The target was a bacterial NAD(P)-binding domain-containing protein, and the sequence used may represent just one domain of it.

Target sequence: MKIVVIGGSGLIGSKLVNKLREHGHEAIPASPNSGVNTLTGEGLGEVLKGASVVVDVSNSPSFEEAAATNFFTTATRNLLQHEQAAGVRHHVALSVVGTDRLAARRPSDAEETIRGYFRAKLVQEKLIAESSIPYSIVHATQFFEFFKSIADASSDGTTVRLAPVLIQPMAAEDVAAAVGRGAVGAPVNGIVEVGGPQEFRLDEFVRQGLHAHNDPRTVVADVGAGYFGVEVDERTLVPGKDARLGETHFKTWLSQSTVSAIGASR

Starting binder, a nanobody (VHH): EVQLVESGGGVVQPGRSLRLSCAASGFRIRRSLMHWVRQAPGKGLEWIGNIYRGGRANYNPSLKSLVTISRDDSTNTLYLQMNSLRAEDTAIYYCARFIVILMAMMYWGKGTLVTVSS

Predicted complex (target, then binder):
């Protein structure tokens, strides 16, 4: 079937396009550099002609709340309008485990940047759910690929301080596989949670990753560190008991030598 | 509400020094991993360096002797000091904020143009 992947050149989108093509589908990556702009609507009518499924794995270029809300509102409305006109039967969107929990305003937070971003994600999810188009929203956990990025964002240069809360991180390859299975399956008309096969303390996950990469930084568990400036509970970041689990274990993923892709993100 | 505004660019003669500024609003730079990146005409993006929330900076090895990253927490401003400028340093210079949500994200300013010419 014809499947259009919005954001199909990114980390998840490119893996997803490859997997869909390997299974015999006509997977079309769509982005501004291919002439498809979800904010203006340019190219949407043409690319969606004959499409059965649209998968949106795109993200706001800004995590600031007003800008992200404008991006998700405008892009999602344009997508849904063109999808309805083209007869698209399934809209699939990638979102985040804990979006509702992370969006909630708490007066004690030091800053609200990530909560504002998650409020913008909730707007996206609501627009999808209120549309006439059958849908599936995939909530994924943090990716293995970002263990060093998490360390860097929480580091003073020699010490990394992380809240000892739980995460259930997942290989980006397995996220793409889960989104792909969702896209070719029946619409859920709800949320499907996915996560990795292992729960970790966040500090231990990062410590293992840094050790495997010979990074000498010391990782310290700090109950007061928060998660990017916001307070989170022990299980805020992990999926529920019914989550679909990827198969790739972190130690196996580390041994596969993905350093070049991660190092380029600096 | 989050903004990064670079300034201090312009035309400068070879061999001179220049300090660029990046004024941040909507978040605290002292709590963030901040980067400087540049793009020369017709070239890809080149990472200059970063500064951790604790104030320690890392640099692109090819630029390490030529640049210094610093910040002023009281004015929420990031700086790039560049010395011994060469024609090949002509580029648009960007500051960026690094954050991890679902995937790593860089929030970029609009950039400031530096032209090194006689």
């Amino acid at each position: 079937m014809k499947i259009v992947v919005i954001g199909g050149s990114g980390l998840i989108g490119s893996k997803l396009v490859n997997k869909l093509r390997e299974h015999g589908h006509e997977a079309i990556p769509a982005s501004p550099n291919s002439g498809v702009n979800t904010l203006t609507g340019e190219g949407l009518g043409e690319v969606l002609k004959g499409a059965s499924v649209v998968v949106d794995v795109s993200n706001s270029p800004s995590f600031e709340e007003a800008a992200a809300t404008n991006f998700f509102t405008t892009a999602t409305r344009n997508l849904l309008q063109h999808e309805q006109a083209a007869g698209v039967r399934h809209h699939v969107a990638l979102s985040v485990v804990g979006t509702d929990r992370l969006a909630a305003r708490r007066p004690s937070d030091a800053e609200e940047t990530i909560r504002g971003y998650f409020r913008a994600k909730l707007v996206q999810e609501k627009l999808i759910a209120e549309s006439s188009i059958p849908y599936s929203i995939v909530h994924a956990t943090q990716f293995f690929e970002f263990f060093k990025s998490i360390a860097d964002a929480s580091s003073d240069g020699t010490t990394v301080r992380l809240a000892p809360v739980l995460i259930q991180p997942m290989a980006a390859e397995d996220v793409a596989a889960a989104v792909g299975r969702g896209a070719v399956g029946a619409p859920v008309n709800g949320i499907v949670e996915v996560g990795g096969p292992q729960e970790f303390r966040l500090d231990e996950f990062v410590r293992q990753g840094l050790h495997a990469h010979n990074d000498p930084r010391t990782v310290v568990a700090d109950v007061g560190a928060g998660y990017f400036g916001v307070e989170v509970d022990e299980r805020t970041l992990v999926p529920g008991k019914d989550a679909r689990l990827g198969e790739t274990h972190f130690k196996t993923w580390l041994s596969q030598s993905t350093v070049s892709a991660i190092g380029a993100s600096r | 509400e989050v903004q990064l505004v670079e300034s201090g660019g312009g035309v400068v003669q070879p061999g001179r020094s220049l300090r660029l500024s990046c004024a941040a609003s909507g978040f605290r730079i002292r709590r963030s991993l901040m980067h400087w990146v540049r793009q020369a005409p017709g070239k890809g993006l080149e990472w200059i360096g970063n500064i951790y929330r604790g104030g320690r900076a890392n640099y692109n090895p090819s630029l390490k002797s030529l640049v210094t990253i610093s910040r002023d927490d009281s004015t929420n401003t990031l700086y790039l000091q560049m010395n011994s400028l060469r024609a090949e340093d002509t580029a648009i210079y960007y500051c960026a904020r690094f954050i991890v949500i679902l995937m790593a994200m860089m929030y970029w300013g609009k950039g400031t143009l530096v032209t090194v010419s006689s």

The site on the target combined helices, strands and loops. Its nonpolar residues included I114, Y117, F118, F146, I150 and A153 in helices, V96 and A140 in strands, and F63, Y227 and F228 in loops. More polar surface came from E64, E111, S149, D152, R217 and the loop from S155 to T158.

All structures and binding effects described here were computed, and none was measured. Numbering runs sequentially along each chain and follows no antibody scheme. Each mutant was made from the best design so far, the parent, and compared with it. The first parent was the starting nanobody, which could not be placed reliably on the target.

F27L/L33V, both in CDR1, weakened the modelled interaction. Each mutation made a hydrophobic side chain smaller, but with neither mutant nor parent settled on the target, there were no dependable contacts to explain the result.

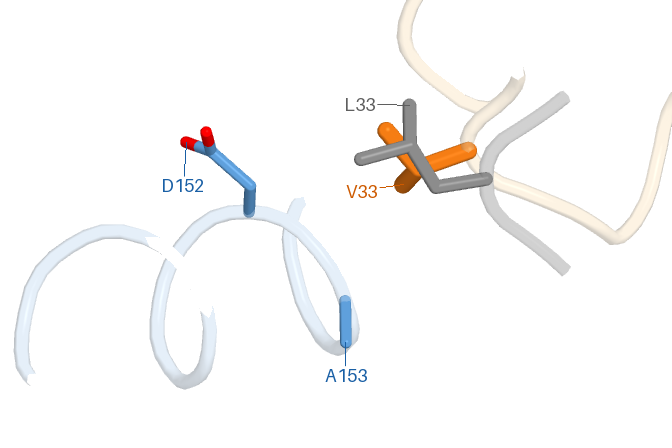
Binder mutation L33V is shown with target D152 and A153, with the old side chain in gray, the new one in orange and the target's residues in blue. Throughout, dashed lines are the polar contacts of just the one model drawn; the text follows the consensus of the predictions, so the two can differ.

In CDR2, Y52F/R56K also gave a weaker modelled interaction. These were conservative changes, removing the tyrosine hydroxyl and exchanging one positive side chain for another. The binder's position remained uncertain, so neither could be tied to a particular contact.

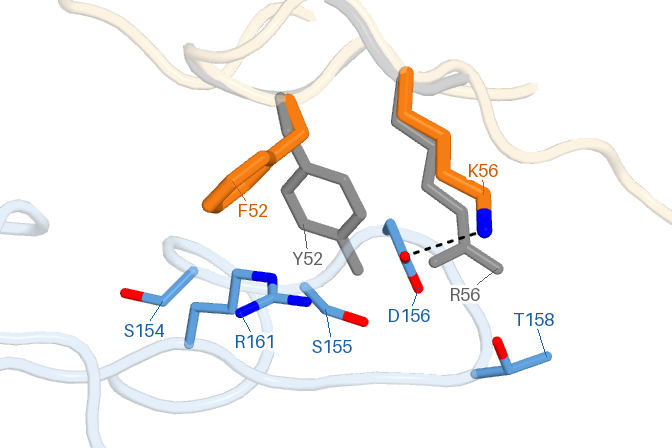
Y52F/R56K is shown with target S154, S155, D156, T158 and R161, with the parent superimposed on the mutant's pose.

With A104G/M105S in CDR3, the modelled interaction again got weaker. The pair removed nonpolar surface and may have made the loop more flexible, although there was no trustworthy complex against which to check that idea.

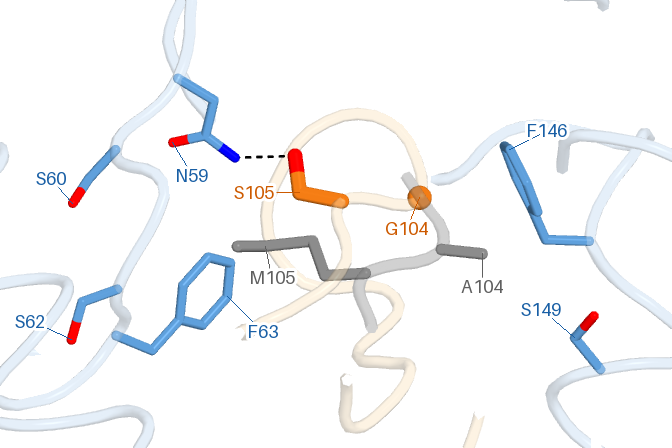
A104G/M105S is shown with target N59, S60, S62, F63, F146 and S149.

L102Q/A104S left the modelled interaction weaker than that of the starting nanobody. Both mutations put polar groups into a hydrophobic stretch of CDR3, which could make it costlier to bury, but this mutant had no well-defined placement either.

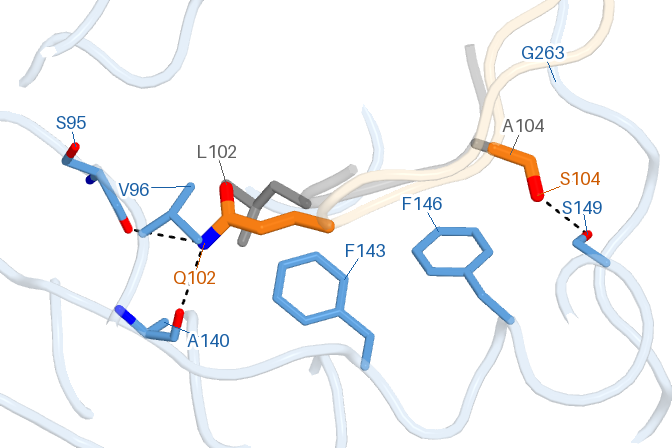
L102Q/A104S is shown with target V96, A140, F143, F146 and S149.

R56K/A104P strengthened the modelled interaction and became the parent. The nanobody now took up a defined position, with its K56 against target G157 and its P104 against target F146 and S149. Proline restricts the backbone and offers a nonpolar ring to an aromatic neighbour, so it may have steadied CDR3. R56K had already appeared in a weaker mutant, which made proline the tempting explanation, but neither mutation was tested alone.

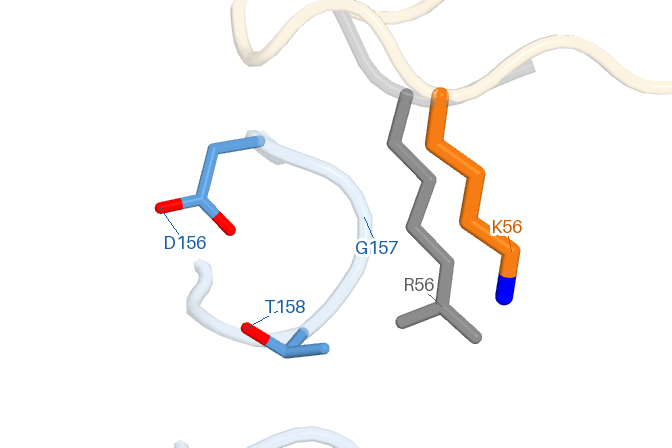
R56K is shown with target D156, G157 and T158.

F27E/V100I made the modelled interaction much weaker. In the parent, binder F27 only grazed target E111, whereas V100 nestled against target S149, I150 and F228. The mutant could no longer be placed with confidence. A glutamate near E111 might have been repelled, or the larger isoleucine might have crowded a snug site.

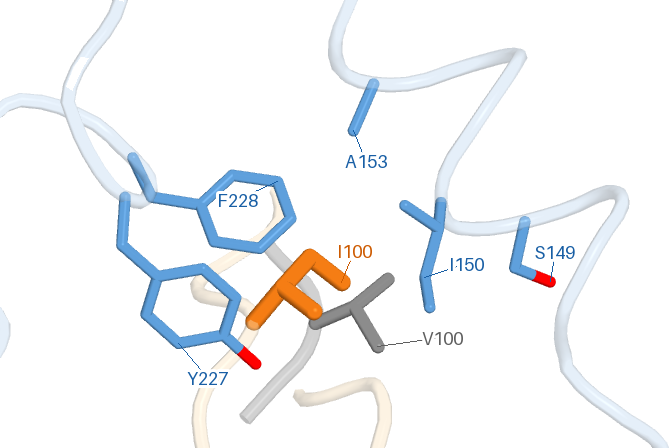
V100I is laid onto the parent's pose beside target S149, I150, A153, Y227 and F228.

The modelled interaction weakened with K56T/M105L. Binder T56 kept the contact with target G157 and added a hydrogen bond to the backbone of D156. Binder M105 had lain against both target F63 and Y117, but leucine reached only F63. Branching may have fitted these rings less well, though the loss of the lysine could equally have been responsible.

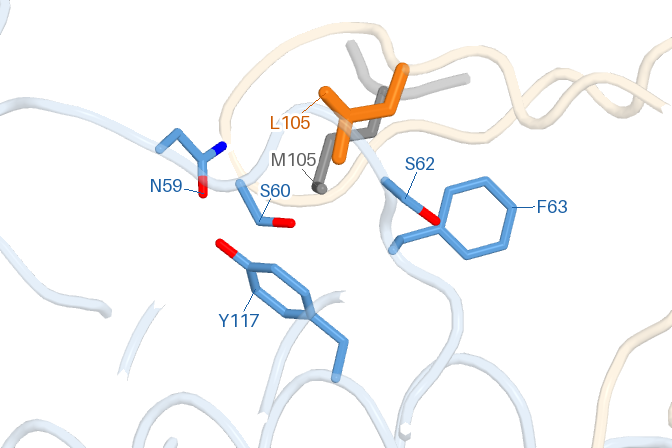
M105L is shown with target N59, S60, S62, F63 and Y117.

Y52H/I101M caused a large weakening of the modelled interaction. Binder Y52 had spread across target D152, S155, D156 and G157, while I101 had rested on target Y117 and F118 and hydrogen-bonded through its backbone to Y227. No reliable arrangement survived in the mutant. A smaller ring and a more flexible aliphatic chain plausibly loosened both regions at once.

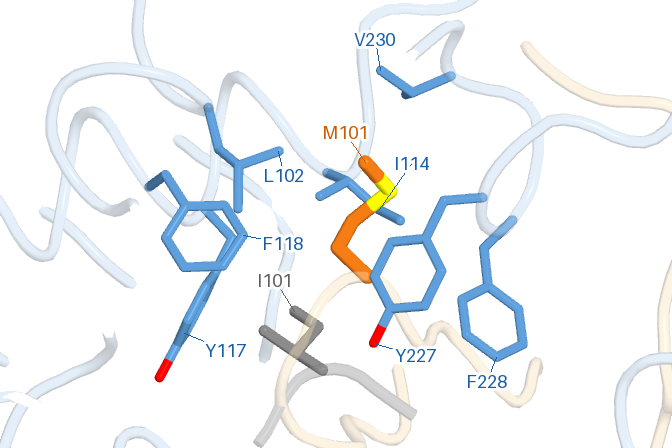
I101M is laid onto the parent's pose beside target I114, Y117, F118, Y227 and F228.

For G54Y/R97Y, the modelled interaction came out weaker. Binder position 54 stayed peripheral, the tyrosine merely brushing target D156. Binder R97 had leaned on target F63, formed a salt bridge with E111 and hydrogen-bonded to T113, and tyrosine retained only the F63 contact. Those polar losses may have contributed, despite new contacts from binder V2 to target F63 and from binder R28 to target E111.

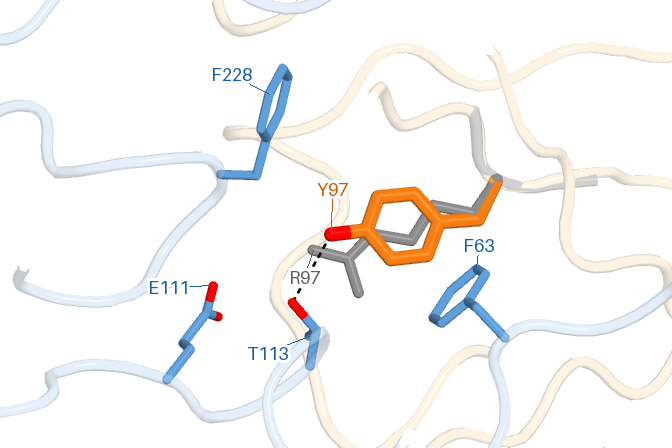
R97Y is shown with target F63, E111, T113 and F228.

M105I/Y107Q left the modelled interaction essentially unchanged, and the parent was kept. Like leucine before it, binder I105 touched target F63 but not Y117. Binder Q107 gave up the tyrosine's contact with F63 and only skimmed target E64. The contact between position 105 and Y117 therefore looked dispensable, making it an unconvincing sole explanation for the K56T/M105L result.

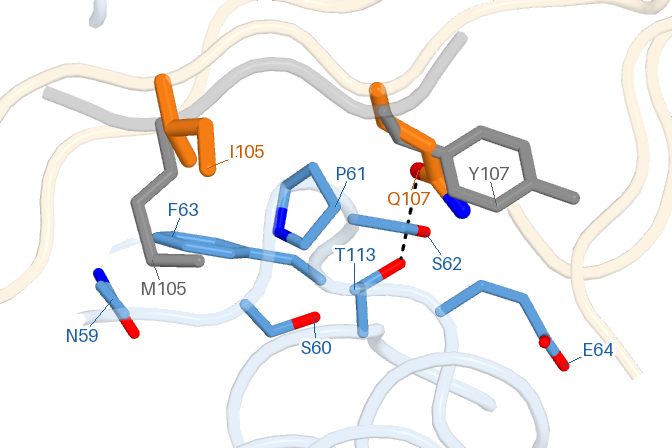
M105I/Y107Q is shown with the target loop from N59 to E64 and target T113.

Y52N/I101F produced a weaker modelled interaction. Binder N52 traded the tyrosine's broad coverage for hydrogen bonds to the target backbone at D152 and S155 and a contact with A153. Binder F101 lay against target I114, Y117, F118 and Y227, but lacked the backbone hydrogen bond to Y227. The nanobody also sat differently, suggesting that these reasonable-looking contacts came at the expense of the parent's overall fit.

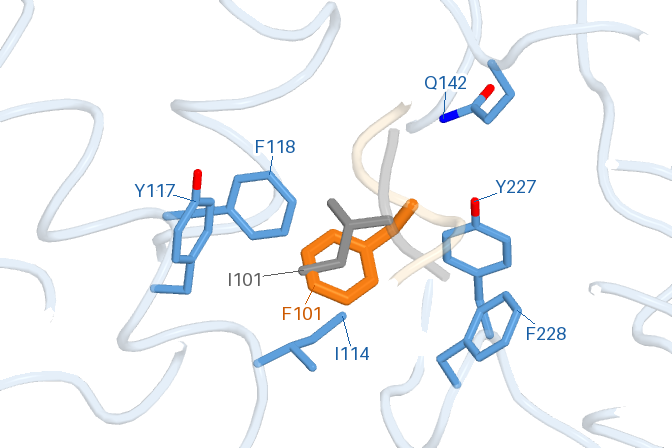
I101F is shown with target I114, Y117, F118, Q142, Y227 and F228.

With L33R/Y107R, the modelled interaction became far weaker. Binder L33 had rested on target D152 and A153, and Y107 on target F63, but the mutant's placement was unresolved. Arginine might seem a natural partner for D152, yet a long, charged side chain can be hard to accommodate where a leucine fitted. Position 107 had tolerated glutamine, so suspicion fell more on L33R, without clearing Y107R.

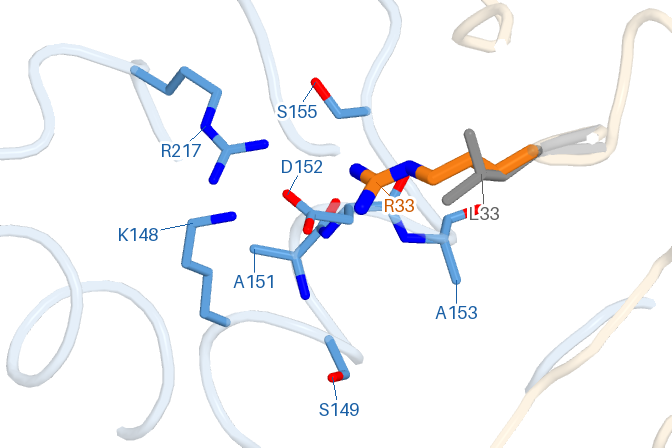
L33R is laid onto the parent's pose beside target K148, S149, D152, A153 and R217.

F98L/L102W made the modelled interaction stronger, and both mutations were carried forward. Binder L102 had contacted target V96 and F143. Tryptophan kept these, reached L94 and F118, and hydrogen-bonded to the backbone of A140 and T141. An indole, with its broad nonpolar face and NH donor, seemed well suited to that environment, though its effect was not separated from that of F98L.

At binder position 98, leucine kept target A153 and let go of S149. Elsewhere, binder V100 gained target A153, I101 gained target I114, and V2 formed a backbone hydrogen bond to target E64. The salt bridge from binder R97 to target E111 disappeared, so it was evidently not essential in this background.

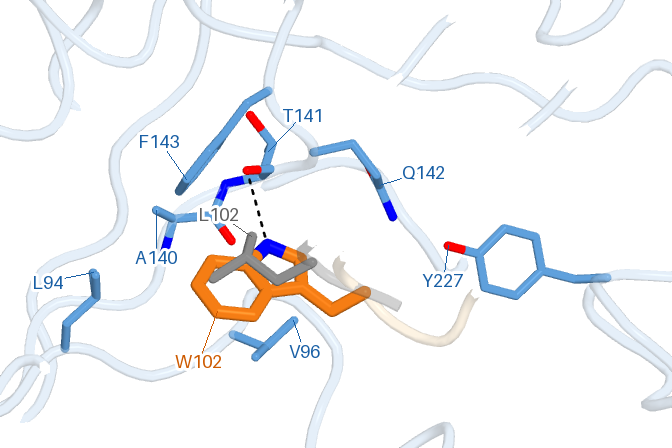
L102W is shown with target L94, V96, A140, T141, Q142, F143 and Y227.

L33Y/R97S weakened the modelled interaction sharply. Binder Y33 touched target D152, as leucine had, but S97 made no lasting contact where arginine had lain on target F63. Binder V2 also lost target E64, Y52 shifted from target G157 to A153, and L98 picked up target S149. A short serine and a bulky tyrosine may have disturbed the seating of the loops, with their separate shares unknown.

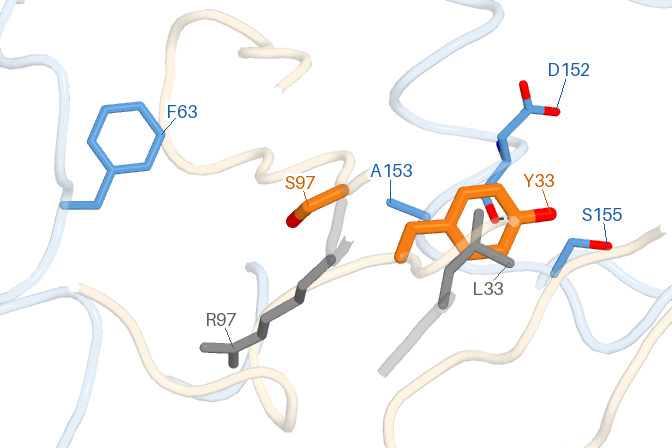
L33Y/R97S is shown with target F63, D152, A153 and S155.

The modelled interaction grew stronger with I29F/A57T, which became the parent. Neither position made a persistent target contact before or after. New hydrogen bonds appeared from binder Y52 to target R217 and from binder R53 to the backbone of target A153. An indirect adjustment of CDR1 and CDR2 was plausible, but the contacts did not reveal how it arose.

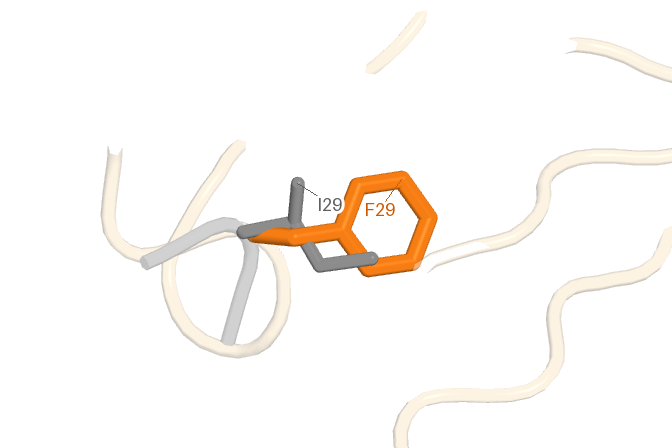
I29F is shown with no target residue close enough to be drawn.

N58D/M103G gave a stronger modelled interaction and was retained. Binder position 58 had no steady hold on the target as either residue. Binder M103 had pressed against target F146, whereas glycine made only glancing contact with F63 and F146. The contacts did not account for the gain, though glycine might have eased the backbone between binder W102 and P104.

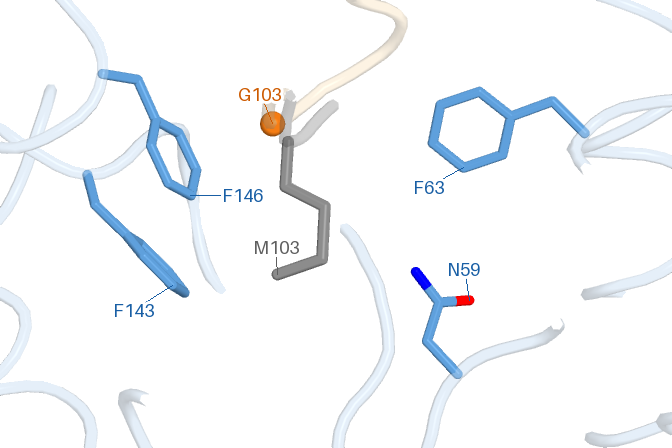
M103G is shown with target N59, F63, F143 and F146.

The best design overall thus carried I29F/R56K/A57T/N58D/F98L/L102W/M103G/A104P. Its modelled interaction was far stronger than that of the starting nanobody, and its interface was predicted with confidence.

Final sequence: EVQLVESGGGVVQPGRSLRLSCAASGFRFRRSLMHWVRQAPGKGLEWIGNIYRGGKTDYNPSLKSLVTISRDDSTNTLYLQMNSLRAEDTAIYYCARLIVIWGPMMYWGKGTLVTVSS

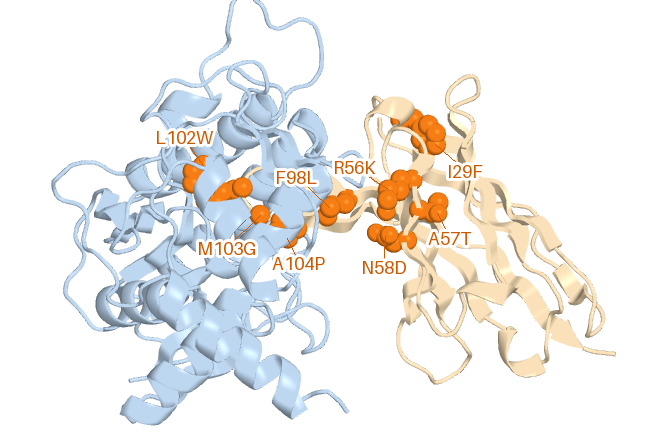
The whole final complex is shown with the target in pale blue, the binder in pale orange and the side chains that differ from the start as orange spheres.

Against this target, the predictions favored a largely hydrophobic CDR3 with closely matched shapes. In the final complex, the compact binder V100 met target S149, A153 and F228. Binder I101 met target F63, I114, Y117 and F118, with a backbone hydrogen bond to Y227. The large ring of binder W102 lay against target V96, T141 and Q142, although its earlier hydrogen bonds were no longer evident. It was followed by a small G103 and a rigid P104, the latter on target F146 and S149. Binder I99 and M105 supplied nonpolar contact to target F63, with M105 also reaching P61 and S62.

Around that core, the favored binder had a modest aliphatic L33 on target D152 and an aromatic Y52 across target S155 to G157. Its basic R53 and K56 lay along the same loop, R53 hydrogen-bonding to the backbone of target A153, while framework V2 engaged target E64.

The predictions disfavored mutants with arginine or tyrosine at binder position 33, with replacements for Y52, R97, V100 or I101, or with polar residues at both 102 and 104. Because mutations always came in pairs, these cautions apply most firmly to the combinations tried. An extra hydrogen bond did not guarantee a stronger modelled interaction, and the favored designs preserved the hydrophobic core while also varying residues that made little or no contact with the target.